Side-chain swaps in an antibody against flatworm mitochondrial ribosomal protein L33

The starting design is an antibody Fv that sits across strands and adjoining loops of mitochondrial 39S ribosomal protein L33 from Platyhelminthes. All structures and changes in binding described here are computed predictions, unconfirmed by measurement.

Target: MSSPASSRGLVKIVLVLMESLSGSGHCIHGFRCKTQTTPKEVIAFDPLIQQNVIYREKKKIKTLHKTH

Starting design: VH: QVQLVQSGAEVKKPGASVKVSCKASGYTFTNYNINWMRQAPGQGLEWMGWIVTTLGRTKYADKFQGRVTFTLDTSISTAYMELSRLRSDDTAVYYCARVEAKKYGYFDYWGQGTLVTVSS VL: DVVMTQSPLSLPVTLGQPASISCRSSQSPSPSLASQLLHWYLQKPGQSPQLLIYKASNRASGVPDRFSGSGSGTDFTLKISRVEAEDVGVYYCMQAFQLPYTFGQGTKLEIK

Modelled complex:
Amino acid sequence: MSSPASSRGLVKIVLVLMESLSGSGHCIHGFRCKTQTTPKEVIAFDPLIQQNVIYREKKKIKTLHKTH
Amino acid sequence: QVQLVQSGAEVKKPGASVKVSCKASGYTFTNYNINWMRQAPGQGLEWMGWIVTTLGRTKYADKFQGRVTFTLDTSISTAYMELSRLRSDDTAVYYCARVEAKKYGYFDYWGQGTLVTVSS
Amino acid sequence: DVVMTQSPLSLPVTLGQPASISCRSSQSPSPSLASQLLHWYLQKPGQSPQLLIYKASNRASGVPDRFSGSGSGTDFTLKISRVEAEDVGVYYCMQAFQLPYTFGQGTKLEIK
């Protein structure tokens, strides 16, 4: 995550809901920079299937402010 | 030595059911999840689904949903796959394979395969 | 479903010569994540499949170093630096990016 060049020490962060690609229905929360143009993806543990899987951003929850 | 030993070949008529066993040895059964694949004669591999050995939770590929059931008997380190309402295109070699829990979904050991023939 | 496409499907090779097998996916997560969830299997004649390469580039236990894997995103490659008679069989790539897990069509390697 990087700050926009024009930011005066403020970084806009998006709280997102991320869904397991295992199809289990398990979700986690994630954060990304607001300027990121692609859905967030991470590998994380899915406790419903006991396996590391990809989680992918399903929806934006809200925008937050984080001082740098 | 890690082994997954499957039950023997079966011949079935259309409309019947088959139950294939997969007995594990040489490792702690509940540290690994069991996946099932099949391979029609002269064809490639097809994933059928998995069972989580600690929880008994299953996931079936959509194609098999409603016809396949995975079960466990952890007291004898054995997984089972039952496929019902068999038809001729279910003729295949059926494989079990293990995936280490909390790892990345690769099958490090496979059973020897079970040929199921559905004669019309 | 993610479709895995292998090329070539038939690969006749002279003993001692290199071989290369391509695997492409119809969709992919981020490139660095994709390499963590792409695996290769070898099915020798009359045998069940065996793990060959996991996480795109890691050789499974007992696999000789003449086998190597690489790639990211949607494009992955398996290479054999010098083909030996024991390498005959069908090679499959598999994606574990998402369910259902899917395999490539297979590449049959034969000695010509």

Antibody residues are marked HC (heavy chain) or LC (light chain), and numbering runs sequentially along each chain. CDR-H2 covers the target loop at Leu48 and Ile49, while the CDR-H3 backbone hydrogen-bonds to target Gln50 and Asn52. CDR-L1 lies over target strand residues Glu41, Val42, Ile43 and Ile54, and CDR-L3 meets the target loop at Leu21 and Ser22.

The first variant, LC Phe97→Pro in CDR-L3, scores level with the starting design. Phenylalanine grazes target Leu21 and Ile54, whereas proline rests against target Ile43 and Val53. The exchange brings no evident advantage and is not kept.

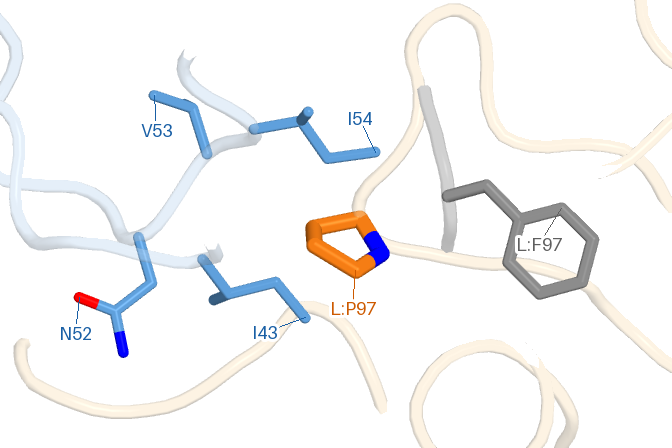
LC Phe97→Pro near target Ile43, Val53 and Ile54, with the old binder overlaid on the new pose (old side chain gray, new orange, target blue). The close-ups each come from a single predicted structure, whose polar contacts are dashed; the description keeps to bonds found in a majority of the models.

LC Leu37→Asp in CDR-L1 scores far below the starting design. Leucine lies against target Ile54, but with aspartate the antibody has no reliably predicted placement. Burying a charge against this nonpolar surface is probably costly.

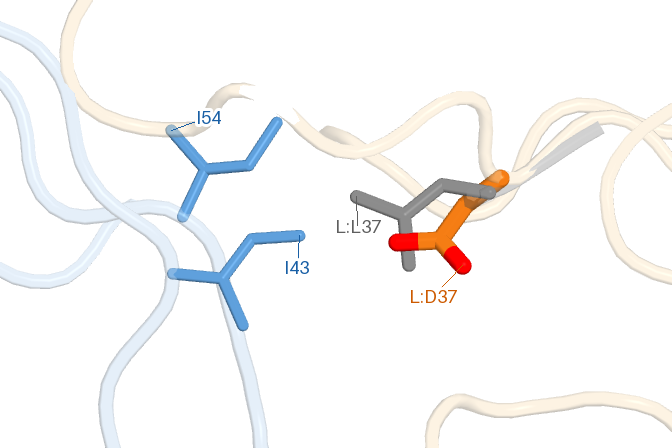
LC Leu37→Asp overlaid on the earlier pose, with target Ile43 and Ile54.

With LC Pro29→Tyr, also in CDR-L1, the variant scores far above the start and becomes the best design so far. Both residues contact target Ile54, and LC Leu37 now reaches target Ile43 as well. The aromatic ring may cover the hydrophobic patch more fully, or removing proline may let the loop settle. Later variants inherit this tyrosine.

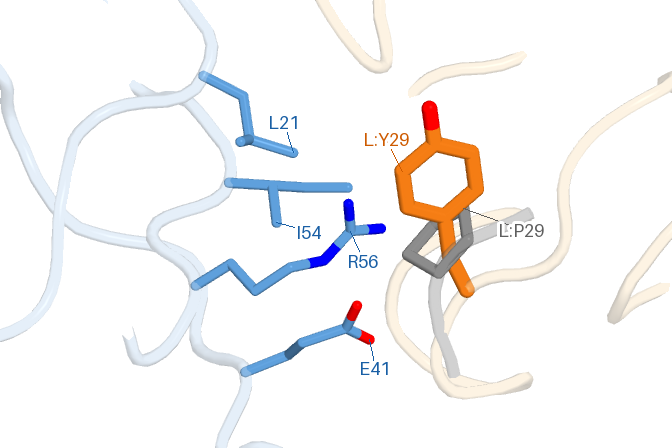
LC Pro29→Tyr with target Leu21, Glu41, Ile54 and Arg56.

Pairing HC Asn33→Thr in CDR-H1 with LC Leu37→Trp gives a variant that scores far below the best design so far. Threonine loses asparagine's hydrogen bond to the backbone of target Ile49. Tryptophan adds contacts with target Asn52 and Val53, but HC Val52 parts from target Gln50 and LC Gln36 from target Ile43. The lost bond, crowding by the large ring, or both could be responsible.

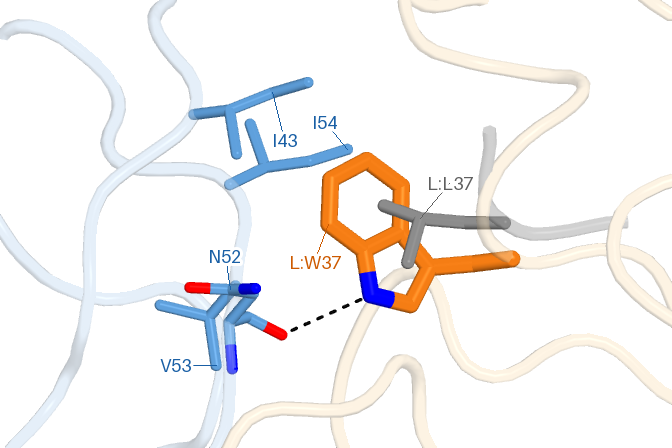
LC Leu37→Trp with target Ile43, Asn52, Val53 and Ile54.

HC Val52→Ser in CDR-H2 scores below the best design so far. Valine nestles against target Ile49 and Gln50, while serine only brushes the latter. The smaller, polar side chain probably leaves the isoleucine less well covered.

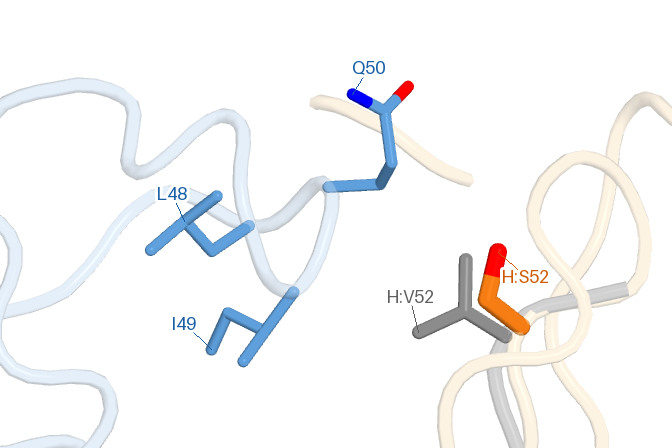
HC Val52→Ser beside target Leu48, Ile49 and Gln50.

The CDR-L1 swap LC Leu33→Phe scores far below the best design so far. Phenylalanine meets target Glu41, Val42 and Ile43 just as leucine does, and LC Phe97 gains contact with target Ile54. These contacts do not explain the drop, though a flat, rigid ring may fit less comfortably.

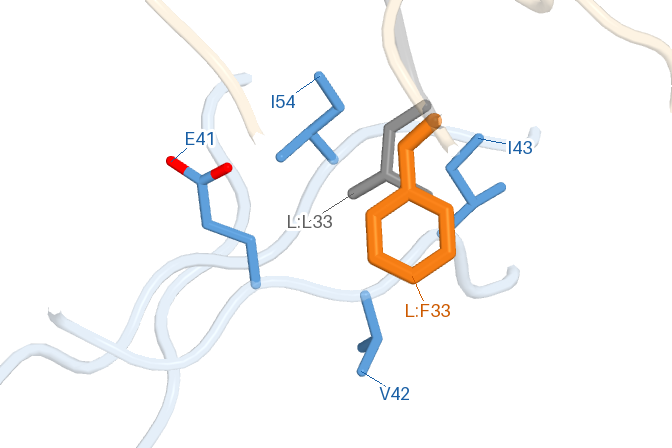
LC Leu33→Phe with target Glu41, Val42 and Ile43.

In CDR-H3, HC Lys103→Glu leaves the score about unchanged and is not carried forward. Either residue hydrogen-bonds to target Asn52 backbone to backbone, which likely explains why reversing the charge matters little. HC Val99 also gains contact with target Gln51, without apparent benefit.

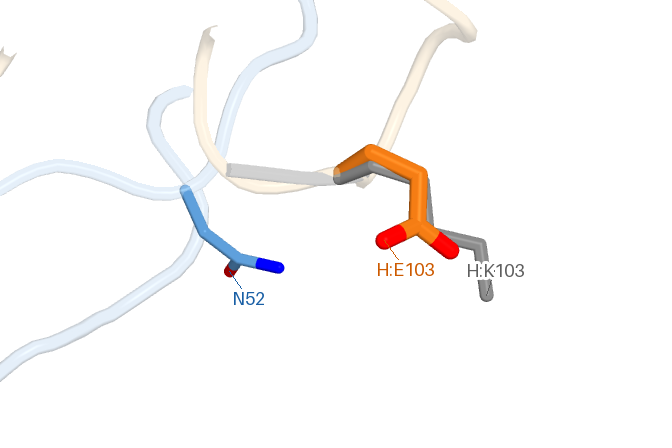
HC Lys103→Glu beside target Asn52.

Together, HC Val52→Gln and LC Phe97→Ile score far below the best design so far. Glutamine keeps valine's contact with target Gln50 but gives up target Ile49, while isoleucine sits more firmly on target Ile54 than phenylalanine does. Hydrogen bonds from HC Asn33 to target Ile49 and from LC Leu99 to target Leu21 disappear. This suggests a disturbed fit on both chains, though neither swap can be singled out.

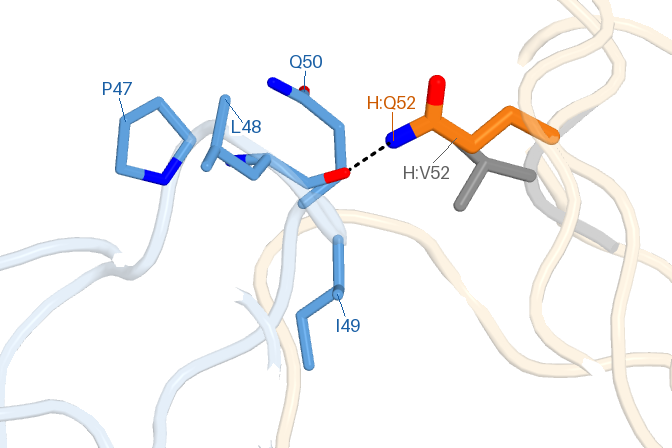
HC Val52→Gln with target Leu48, Ile49 and Gln50.

LC Gln98→Tyr in CDR-L3 scores below the best design so far. Both side chains lean on target Leu21, so the cause may lie elsewhere. New contacts form at target Gln51, but HC Arg57 loses its hydrogen bond to target Leu48, LC Ser30 loses its backbone bond to target Glu41, and LC Tyr29 leaves target Ile54. The ring may nudge the antibody out of position.

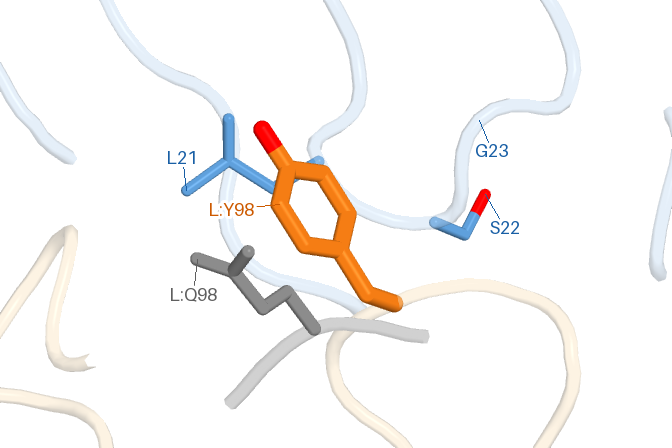
LC Gln98→Tyr near target Leu21, Ser22 and Gly23.

A variant combining HC Tyr104→Phe in CDR-H3 with LC Ser28→Tyr in CDR-L1 scores below the best design so far. Phenylalanine lacks the hydroxyl but preserves the contacts with target Ile43 and Asn52, and either residue at LC 28 only skims target Arg56. The contacts reveal neither the cause nor the swap responsible.

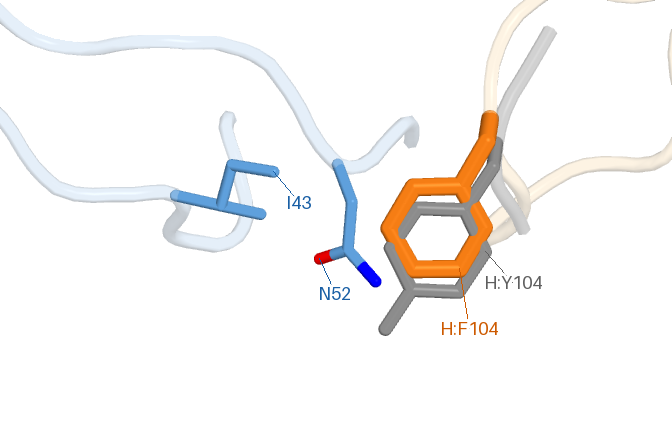
HC Tyr104→Phe with target Ile43 and Asn52.

With LC Tyr29→Gln, the variant scores far below the best design so far. Tyrosine rests on target Ile54, whereas glutamine yields no dependable model of the complex. Since glutamine also frees the loop from proline, the earlier gain probably owes much to the aromatic ring itself.

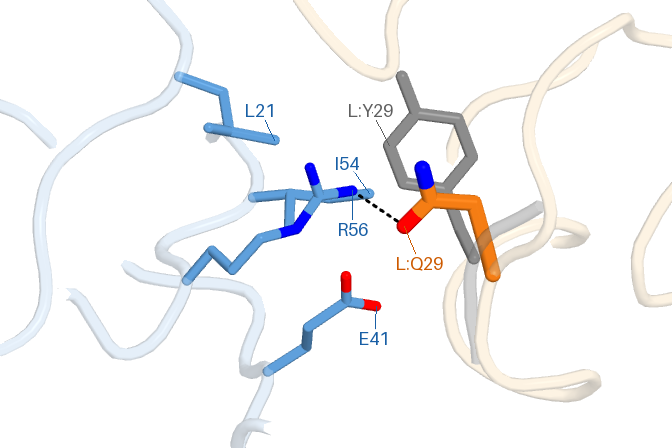
LC Tyr29→Gln with target Leu21, Glu41, Ile54 and Arg56.

The CDR-L1 pair LC Ser28→Met and LC Leu37→Val scores far below the best design so far. Methionine gives up serine's faint contact with target Arg56 and finds no lasting partner. Valine retains target Ile54 but loses target Ile43, and LC Tyr29 slips off target Ile54. Shortening LC 37 plausibly loosens this hydrophobic cluster, although the methionine may contribute.

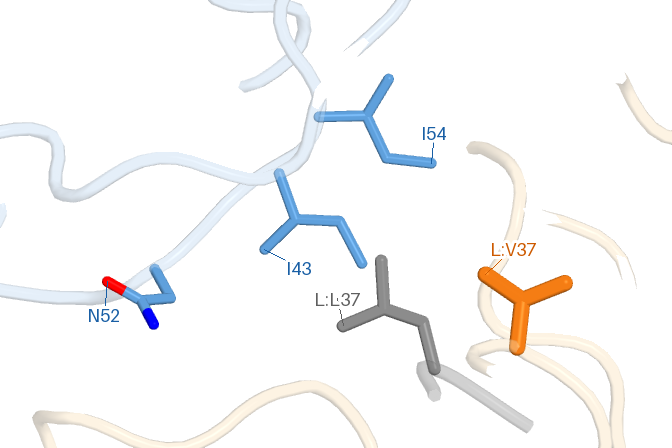
LC Leu37→Val with target Ile43, Asn52 and Ile54.

HC Tyr104→Thr scores on a par with the best design so far, and tyrosine stays. Close contact with target Ile43 and Asn52 dwindles to a light touch on these and target Gln51. The ring therefore seems dispensable, despite its place in the interface.

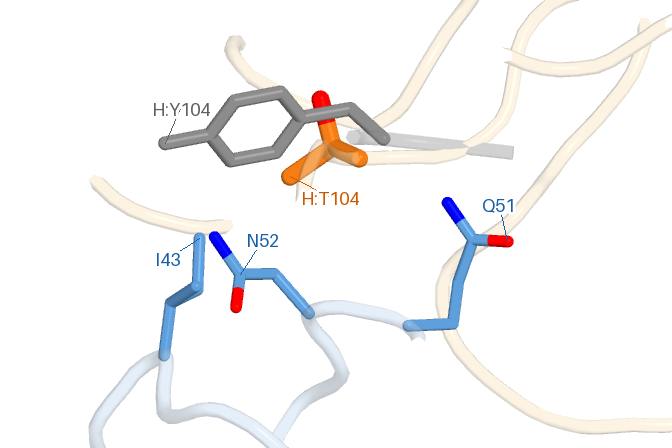
HC Tyr104→Thr near target Ile43, Gln51 and Asn52.

HC Lys103→Asp makes no appreciable difference to the score and is not kept. The backbone hydrogen bond with target Asn52 persists, as it does with glutamate, again suggesting that charge matters little here.

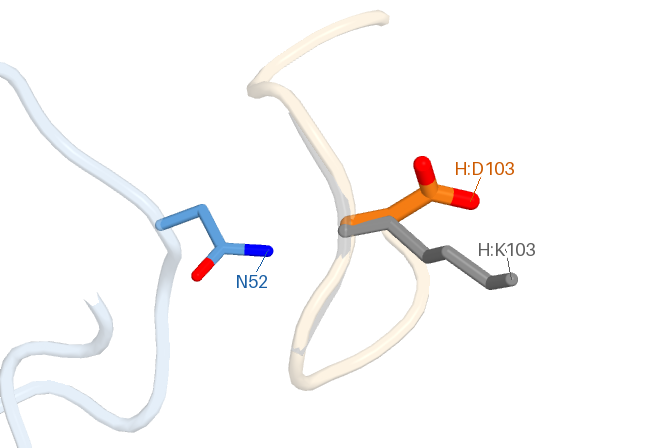
HC Lys103→Asp beside target Asn52.

The CDR-H3 swap HC Ala101→Thr scores above the best design so far and is carried forward. Alanine hardly reaches target Gln50 and Gln51, whereas threonine sits against Gln50, probably filling a small gap. HC Val99 also meets target Gln51, although that contact has appeared before without a gain.

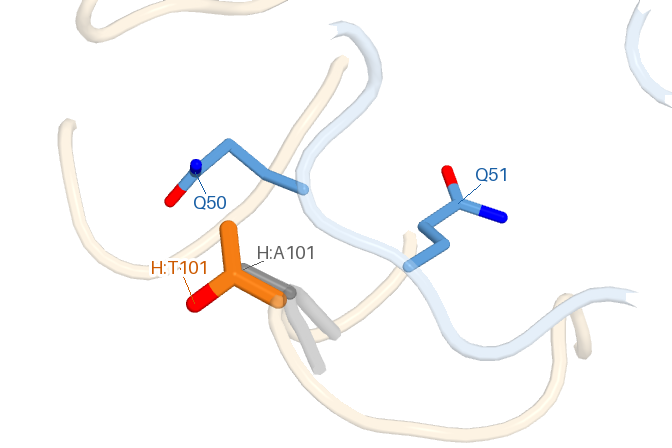
HC Ala101→Thr with target Gln50 and Gln51.

Adding HC Lys103→Ser and, in CDR-L3, LC Leu99→Trp gives a variant that scores above the best design so far, and both swaps are kept. Serine retains the backbone bond with target Asn52 and adds a hydrogen bond to target Gln51, which the backbones of HC Glu100 and HC Gly105 now also engage. Where leucine touches target Ser22, tryptophan extends over Gly23 too, and the starting design's backbone bond with target Leu21 is present again. Better polar pairing, broader loop coverage or both may account for the gain, since neither swap is tested alone.

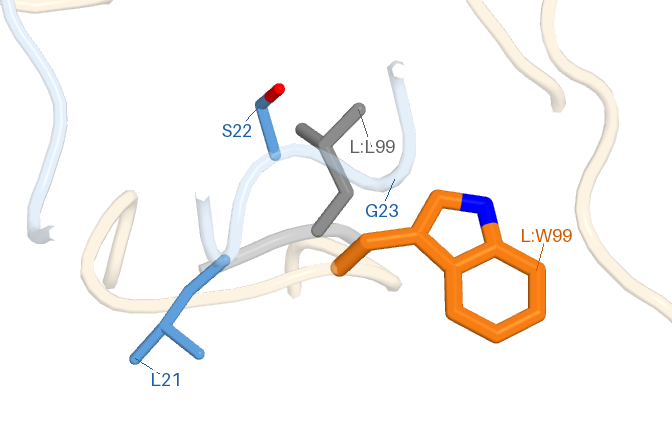
LC Leu99→Trp with target Leu21, Ser22 and Gly23.

This variant is the best overall, combining LC Pro29→Tyr, HC Ala101→Thr, HC Lys103→Ser and LC Leu99→Trp. It scores far above the starting design, and its interface is predicted with confidence.

Final design: VH: QVQLVQSGAEVKKPGASVKVSCKASGYTFTNYNINWMRQAPGQGLEWMGWIVTTLGRTKYADKFQGRVTFTLDTSISTAYMELSRLRSDDTAVYYCARVETKSYGYFDYWGQGTLVTVSS VL: DVVMTQSPLSLPVTLGQPASISCRSSQSYSPSLASQLLHWYLQKPGQSPQLLIYKASNRASGVPDRFSGSGSGTDFTLKISRVEAEDVGVYYCMQAFQWPYTFGQGTKLEIK

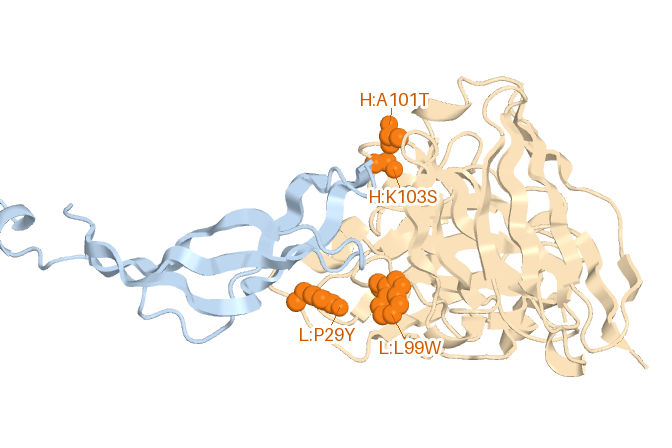
The final complex, with the target pale blue, the antibody pale orange and side chains that differ from the start as orange spheres.

Against this target, the predictions favor closely fitted hydrophobic cover of the strand surface around Ile43 and Ile54, supplied by tyrosine at LC 29 and leucines at LC 33 and LC 37. At target Ile49, they favor a compact nonpolar valine at HC 52, and the leading designs keep the hydrogen bond from HC Asn33. Along target Gln50 to Asn52, CDR-H3 works largely through its backbone, gaining from threonine at HC 101 while tolerating either charge at HC 103 and a smaller residue at HC 104. Serine at HC 103 and tryptophan at LC 99 are favored as a pair. The predictions argue against putting aspartate, glutamine or serine in place of the key hydrophobic contacts, and against aromatic bulk at LC 33 or LC 98, where a larger side chain reaches no new target residue.